The target was the bacterial phosphocarrier protein.

Target sequence: MIQKSVLIINKLGLHARAAAKLVSTASAFSSQLKIGKDGRMVDCKSIMSVMMLAASKGTELILTAEGSDEEAAVDAITDLIDRRFDEEE

Starting binder sequence: GDPDEDLDELSAEELDELYRFIKREYEREKRTSGLSAAEFEREYGKVFREFEREYLARKRRKAAQ

Folding the sequences together gives this model.
């Protein structure tokens, strides 16, 4: 099991397009993946839950992964977030 | 932030793809959540409808160009 802190750095945060990219990336892995803040953890594979999280730029989230591909999943999700979900800002 | 800014960066094709994806996932989650349809709509319906409203507004703007 991996637990890692990630920082939202894109201007618009976890809005619809970014949330869709997160869910699409997470869904490629078999591991159980959760992300959240303030003790509230949601399934990274649920677009509605991720969108309701409503994390803005500057928000620190906790990412957890448990499964056979947990390291690859964390790396992929972290990389996506660090690239600002491929948004220009 | 402003959801209109997010959708403004998308081409018409990308906007339609995003909408189809989110709508498909909304319907799938309704079936798999363990909630009744009414309970699911009460919990998540507002978020989906807000997105759908923004999608339709952007589609209307693109059609008027």
């Amino acid at each position: 099991m991996i637990q890692k802190s990630v920082l939202i750095i894109n201007k618009l945060g976890l809005h619809a397009r970014a949330a869709a990219k997160l869910v699409s990336t997470a869904s490629a892995f078999s591991s159980q993946l959760k992300i959240g803040k303030d003790g509230r953890m949601v399934d990274c594979k649920s677009i509605m839950s991720v969108m309701m999280l409503a994390a803005s730029k500057g928000t620190e989230l906790i990412l957890t992964a448990e499964g056979s591909d947990e390291e690859a999943a964390v790396d992929a999700i972290t990389d996506l977030i660090d690239r600002r979900f491929d948004e220009e800002e | 932030g402003d959801p209109d800014e997010d959708l403004d960066e998308l081409s018409a094709e990308e906007l339609d793809e995003l909408y189809r994806f989110i709508k498909r996932e909304y319907e799938r989650e309704k079936r798999t959540s363990g909630l009744s349809a009414a309970e699911f709509e009460r919990e998540y319906g507002k978020v989906f409808r807000e997105f759908e409203r923004e999608y339709l507004a952007r589609k209307r703007r693109k059609a008027a160009q």

All structures and outcomes here were computed by a prediction model rather than measured, so real binding may differ.

## Design 1: E9A+E25G

The mutations E9A+E25G were predicted to strengthen binding relative to the starting binder. In a binder loop, Glu9 had formed a salt bridge with the target's Arg17 while lying near its negatively charged Glu88. Ala9 gave up both the attraction and the repulsion.

In binder helix 2, Glu25 had rested against target Ile47. Gly25 hardly reached it, but binder Phe21 now met target Val23 and Ile47, suggesting that removing the side chain let the ring settle onto this hydrophobic patch. Binder Asp6 gained a backbone hydrogen bond to target Arg17, while binder Glu29 lost one to the Ile47 backbone. Neither mutation could be credited alone, and both were carried forward in the incumbent, the best design so far.

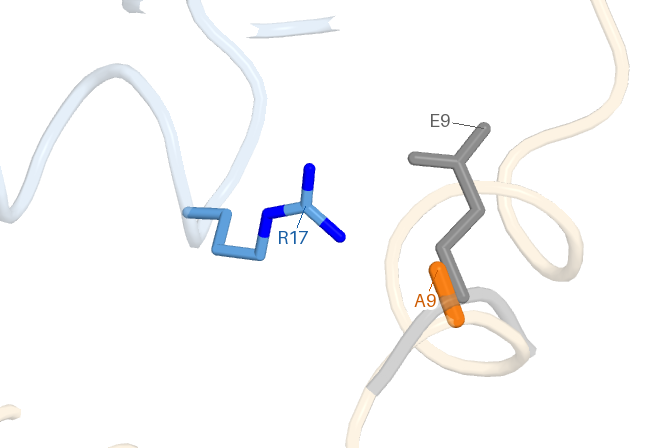
E9A beside target Arg17, with the old side chain in gray, the new one in orange and the target in blue. Here and below, any dashes link polar atoms that lie close in one sampled model; a bond that most other predictions lack is treated as absent in the text.

## Design 2: I22M+G25E

Predicted affinity fell sharply with I22M+G25E. In binder helix 2, Met22 touched target Ile47 and Met51 just as isoleucine had. Restoring Glu25 brought back its contact with Ile47, while binder Phe21 lost target Val23 and Ile47. Binder Glu29 recovered its hydrogen bond to the target backbone, apparently poor compensation for the ring's packing. The incumbent stayed.

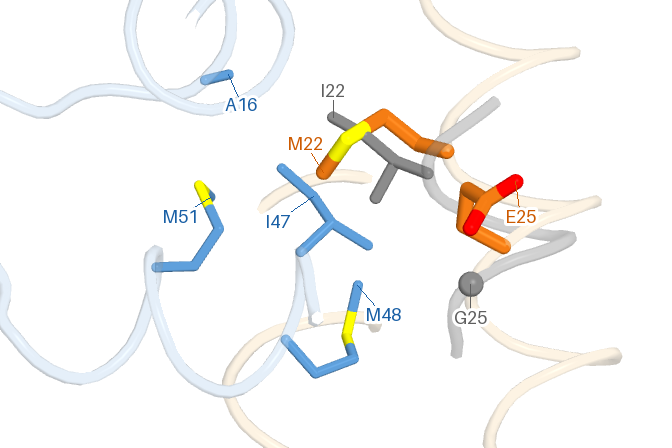
I22M+G25E with target Ala16, Ile47, Met48 and Met51.

## Design 3: E5R+F21Y

E5R+F21Y was predicted to be strongly deleterious and was dropped. The binder could not be placed reliably, leaving only the old contacts as clues. Glu5, in binder helix 1, had paired with target Lys11, which arginine would tend to repel. Binder Phe21 had lain against target Ala20, Val23 and Ile47, a nonpolar surface that might accommodate a tyrosine hydroxyl poorly.

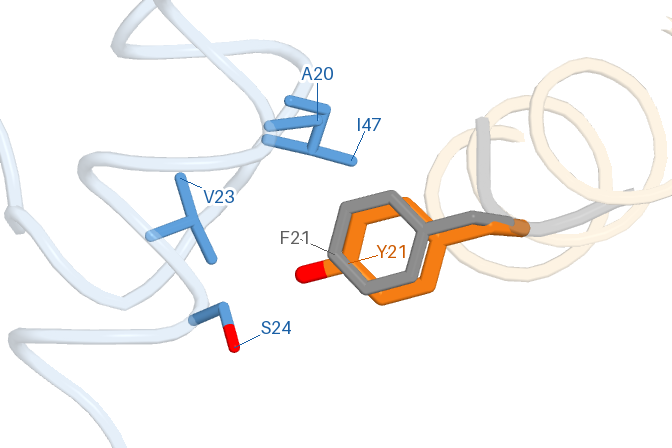
F21Y with target Ala20, Val23, Ser24 and Ile47.

## Design 4: D2L+D6E+Y26W

The predicted effect of D2L+D6E+Y26W was strongly negative, and no dependable binding geometry emerged. In the incumbent, which was kept, Asp6 of helix 1 hydrogen-bonded to target His15 and the backbone of Ala16 and Arg17, and formed a salt bridge with Arg17. Glutamate preserves the charge, but its extra methylene could have spoiled so precise a fit. Tryptophan might also have crowded target Met48, where binder Tyr26 had packed. Binder Asp2 had only grazed target Leu12.

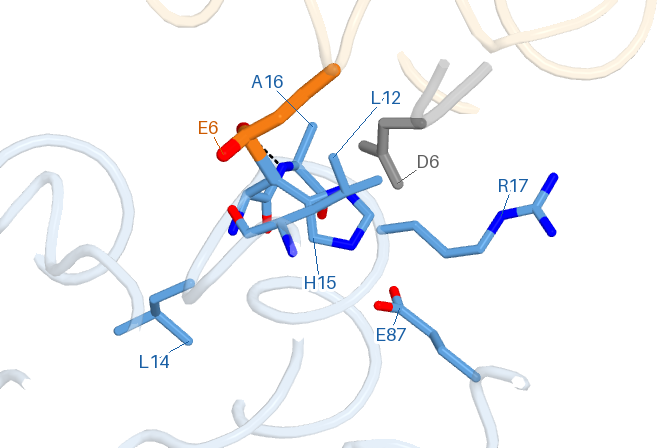
D6E with target residues including His15, Ala16, Arg17 and Glu87.

## Design 5: E5Y+E29L

E5Y+E29L was expected to reduce affinity greatly, so the incumbent stood. The modelled complex was too uncertain to reveal new contacts. Both mutations removed a binder carboxylate that had a partner: Glu5 had bridged to target Lys11, and Glu29 in helix 2 had hydrogen-bonded to target Ser46. Tyrosine lacks the charge and a leucine side chain cannot hydrogen-bond, so either loss could have mattered.

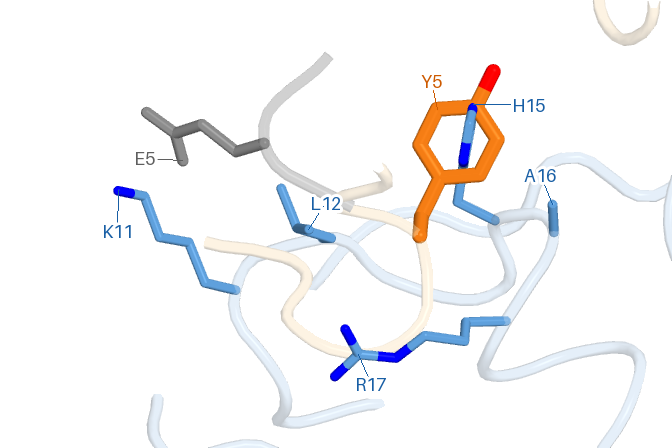
E5Y laid onto the incumbent's pose, with target residues including Lys11 and Leu12.

## Design 6: D6Y+E29L+V47F

With D6Y+E29L+V47F, predicted affinity dropped steeply, and the design was discarded. Its placement on the target was again unreliable. The mutations presumably disrupted the polar contacts of binder Asp6 and Glu29 together. They also put a large ring in binder helix 3, where the compact Val47 had fitted against target Met51 and Met52.

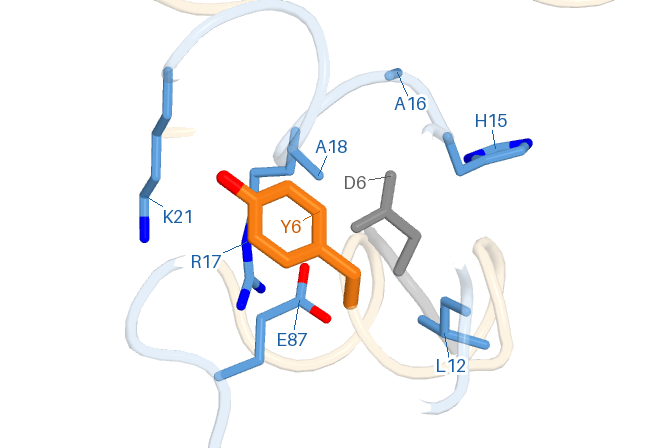
D6Y overlaid on the incumbent's pose, with target residues including His15, Ala16 and Arg17.

## Design 7: E5Q+G25A+V47F

E5Q+G25A+V47F was predicted to weaken binding severely and was not kept. Without a trustworthy complex, the cause remained open. Binder Gln5 lacked the charge that had attracted target Lys11, Ala25 added a methyl group near target Ile47 and Met48, and Phe47 again brought bulk to the target's methionines. Alanine usually stabilizes a helix better than glycine, but any such benefit did not rescue this combination.

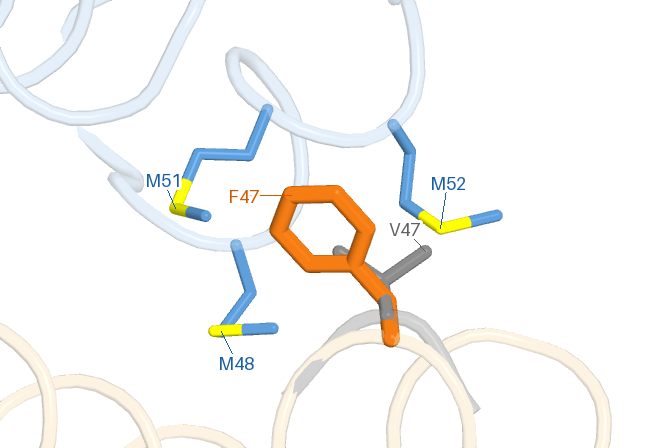
V47F superimposed on the incumbent's pose, with target Met48, Met51 and Met52.

## Design 8: D2P+A9E+G25K

A large fall in predicted affinity followed D2P+A9E+G25K, leaving the incumbent in place. Binder Pro2 skimmed target Leu12 as aspartate had, and Glu9 regained its salt bridge with target Arg17, although binder Asp6 lost a backbone hydrogen bond to that arginine.

Binder Lys25 leaned on target Ile47, and Phe21 once more lost target Val23 and Ile47. Since lysine and glutamate at position 25 came with the same loss, the likely problem was size rather than charge.

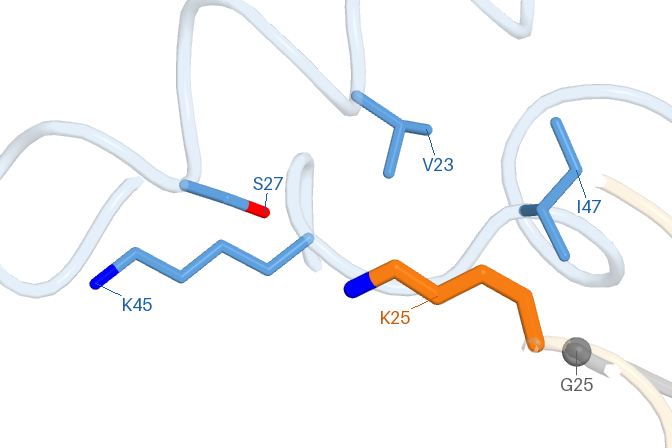
G25K with target Val23, Ser27, Lys45 and Ile47.

## Design 9: L10F+Y44M

L10F+Y44M had a strongly negative predicted effect and was set aside. Both binder positions kept their partners, with Phe10 in the loop against target Arg17 and Met44 in helix 3 against target Met48 and Met52. However, binder Asp6 lost its packing and hydrogen bond with target His15, along with a backbone hydrogen bond to Arg17. The larger loop residue may have disturbed that network, though Y44M could also have contributed.

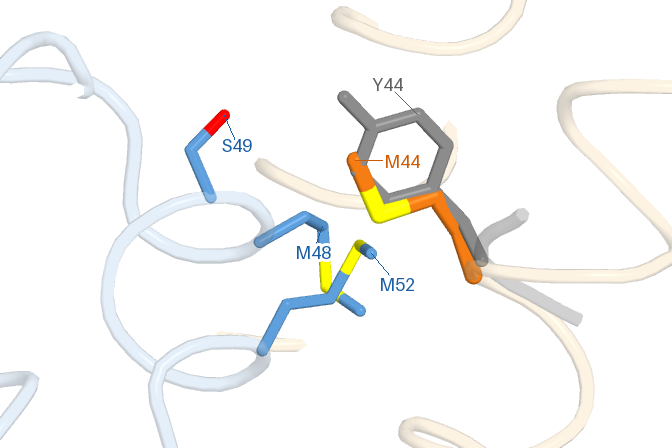
Y44M with target Met48, Ser49 and Met52.

## Design 10: D2P+I22V+E54A

D2P+I22V+E54A was predicted to be beneficial and became the incumbent. Binder Val22, one carbon smaller than isoleucine, kept target Met51 but no longer reached Ile47. Binder Pro2 only brushed target Leu12, and position 54 in helix 3 had no persistent target contact before or after. Binder Asp6 lost a backbone hydrogen bond to target Arg17.

These contacts did not explain the gain. Proline near a helix start and alanine within a helix might have helped the binder's own fold.

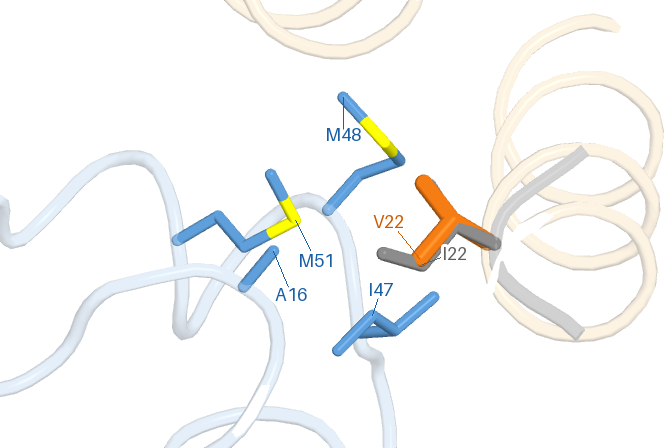
I22V with target Ala16, Ile47, Met48 and Met51.

## Design 11: E5Y+L10G+L18E

E5Y+L10G+L18E was expected to reduce affinity and was not carried forward. In binder helix 2, Leu18 had covered target Ala16 and Arg17, whereas Glu18 kept only Arg17 and formed a salt bridge with it. Meanwhile, binder Tyr5 let go of target Lys11 and Leu12, Gly10 scarcely reached Arg17, and Asp6 lost hydrogen bonds to target His15 and the Arg17 backbone. The new charge pair apparently could not offset the losses around it.

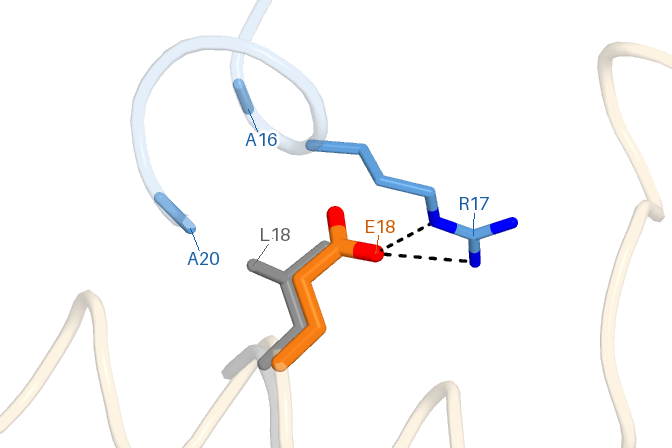
L18E with target Ala16, Arg17 and Ala20.

## Design 12: P3E+A9P+F51H

Predicted affinity rose with P3E+A9P+F51H, and all three mutations were retained. Binder Pro3 had made no lasting contact, but Glu3 lay against target His15, as Pro2 now did too. Binder Asp6 lost its hydrogen bond to His15 and regained the backbone one to Arg17.

Binder Pro9, like alanine, only grazed target Arg17, and His51 in helix 3 preserved phenylalanine's packing against target Ala16 and Met51. Better coverage of His15 or a stiffer loop could have accounted for the gain.

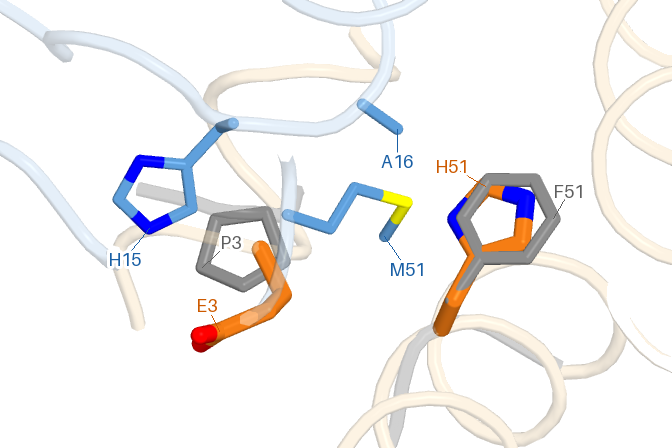
F51H and P3E with target His15, Ala16 and Met51.

## Design 13: E43K+K62L

E43K+K62L was expected to enhance affinity and replaced the incumbent. Both sites lay in binder helix 3. Position 43 made only glancing contact with target Met52 as either residue, and position 62 had no steady partner on the target. The contacts offered no explanation, although altered long-range electrostatics or helix stability was possible.

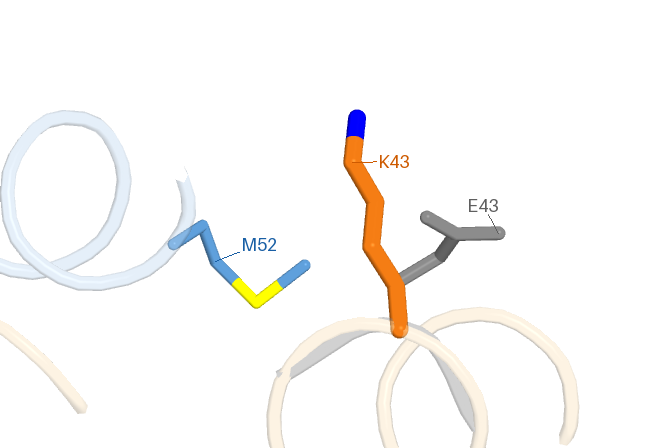
E43K beside target Met52.

## Design 14: L18I+E29L+F48Y

L18I+E29L+F48Y was predicted to be highly deleterious, so the incumbent remained. Binder Ile18 kept target Ala16 and Arg17, Tyr48 engaged target Met48 more fully than phenylalanine had, and binder Glu14 gained a salt bridge with Arg17.

Against that, binder Leu29 retained target Met48 but lost the hydrogen bond to Ser46, and the start of helix 1 lost packing against target His15 and Leu12. E29L had now appeared repeatedly in poor designs, suggesting that the hydrogen bond mattered, though the mutation was never tested alone.

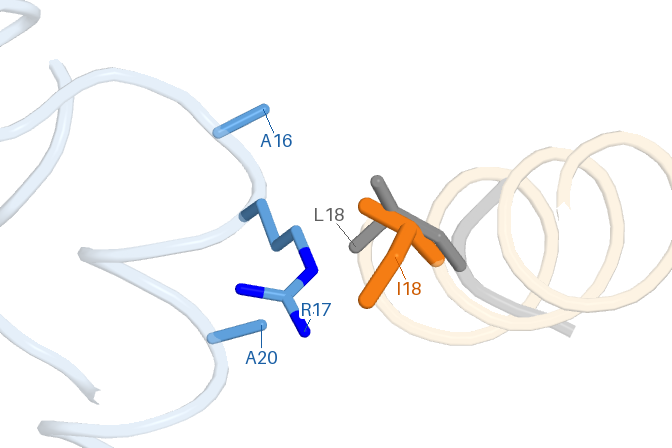
L18I with target Ala16, Arg17 and Ala20.

## Design 15: P2V+F21L+F48V

For P2V+F21L+F48V the predicted effect was negative, and the design was dropped. Binder Leu21 reached target Ile47 but not Ala20 or Val23, which the phenyl ring had also spanned. Binder position 2 switched from target His15 to Leu12, and Val48 lost phenylalanine's faint contact with target Met48. Binder Val47 and His51 also parted from target Met48 and Ala16, respectively. The smaller side chains probably left the hydrophobic interface underfilled.

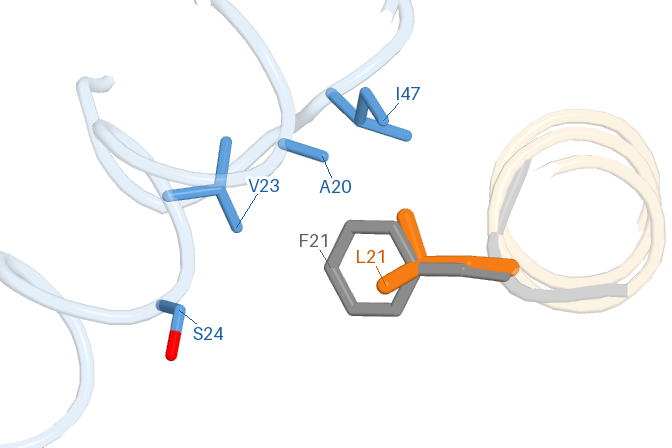
F21L with target Ala20, Val23, Ser24 and Ile47.

## Design 16: P9D+V47W

P9D+V47W was predicted to weaken binding greatly and was rejected. The incumbent's Val47 nestled among target Met48, Met51 and Met52, whereas Trp47 reached only Met52, as though too large to fit between them. Binder Pro9 by now rested on target Arg17, which Asp9 hardly touched despite its complementary charge. Binder Pro2 and Glu3 lost target His15, and His51 lost target Ala16, hinting at a wider shift.

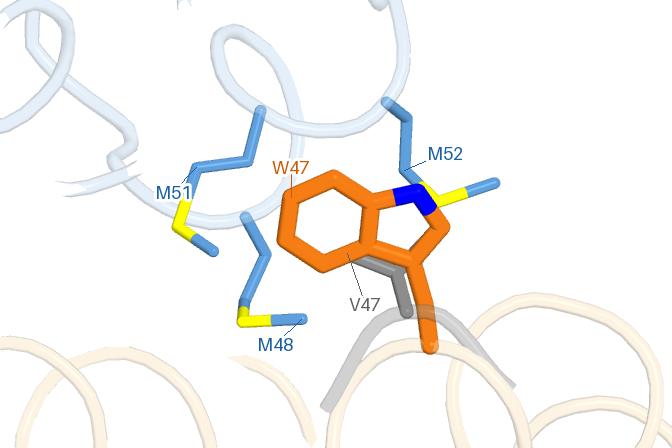
V47W with target Met48, Met51 and Met52.

## Design 17: V22Y+H51Y

Predicted affinity fell with V22Y+H51Y, and the incumbent held. Binder Tyr22 kept valine's contact with target Met51, added Ala16 and Ile47, and hydrogen-bonded to the Ala16 backbone. Yet binder Tyr51 kept only Ala16, binder Leu18 lost target Ala16 and Arg17, and binder Glu3 lost target His15. The tyrosines seemed to find room at their neighbours' expense.

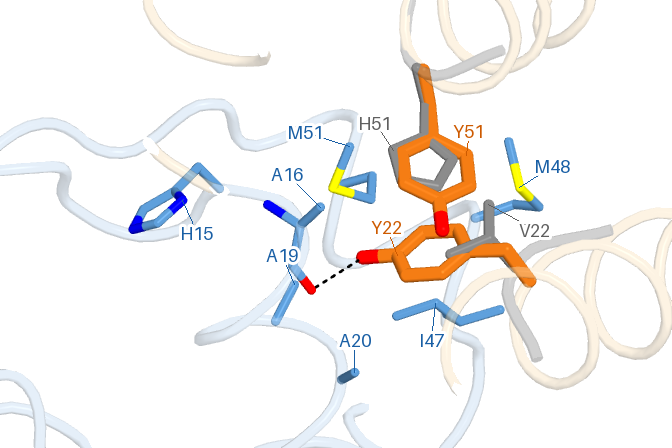
V22Y+H51Y with target residues including Ala16, Ile47 and Met51.

## The best design and what the predictions favored

Design 13 was the best overall, with predicted binding far stronger than at the start and a confidently modelled interface. It differed from the starting binder by D2P+P3E+E9P+I22V+E25G+E43K+F51H+E54A+K62L.

Final binder sequence: GPEDEDLDPLSAEELDELYRFVKRGYEREKRTSGLSAAEFERKYGKVFREHERAYLARKRRLAAQ

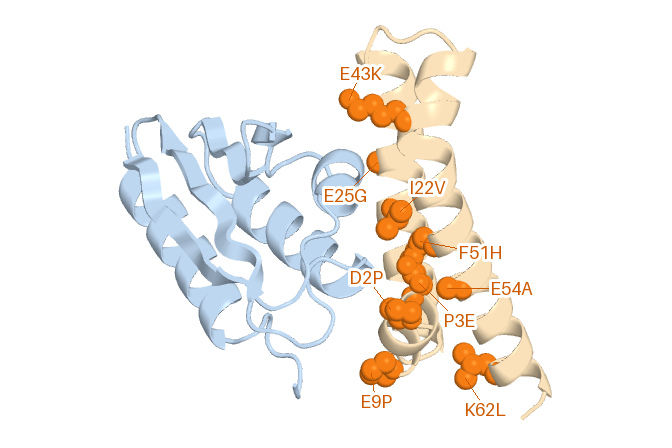
The whole final complex, with the target in pale blue, the binder in pale orange and side chains that differ from the start as orange spheres.

Because mutations always came in groups, the preferences at single positions remain inferences. On the polar side of the site, the predictions favored well-placed binder carboxylates: Asp6 at the target's Ala16 and Arg17 backbone, Glu5 beside target Lys11, and Glu29 at target Ser46. Binder Pro2 and Glu3 covered target His15, while the nonpolar Pro9, Leu10 and Leu18 lay against target Arg17. Designs offering that arginine an acid at binder position 9 or 18 fared worse.

On the hydrophobic side, the predictions favored a close match in size. Binder Phe21 spanned target Ala20, Val23 and Ile47, with Gly25 apparently leaving it room. Compact valines at binder positions 22 and 47, together with the rings of Tyr26, Tyr44 and His51, covered target Met48, Met51 and Met52.

The changes to avoid, by these predictions, were replacing binder Glu5, Asp6, Phe21 or Glu29, adding a side chain at position 25, and putting bulky residues at 22 or 47.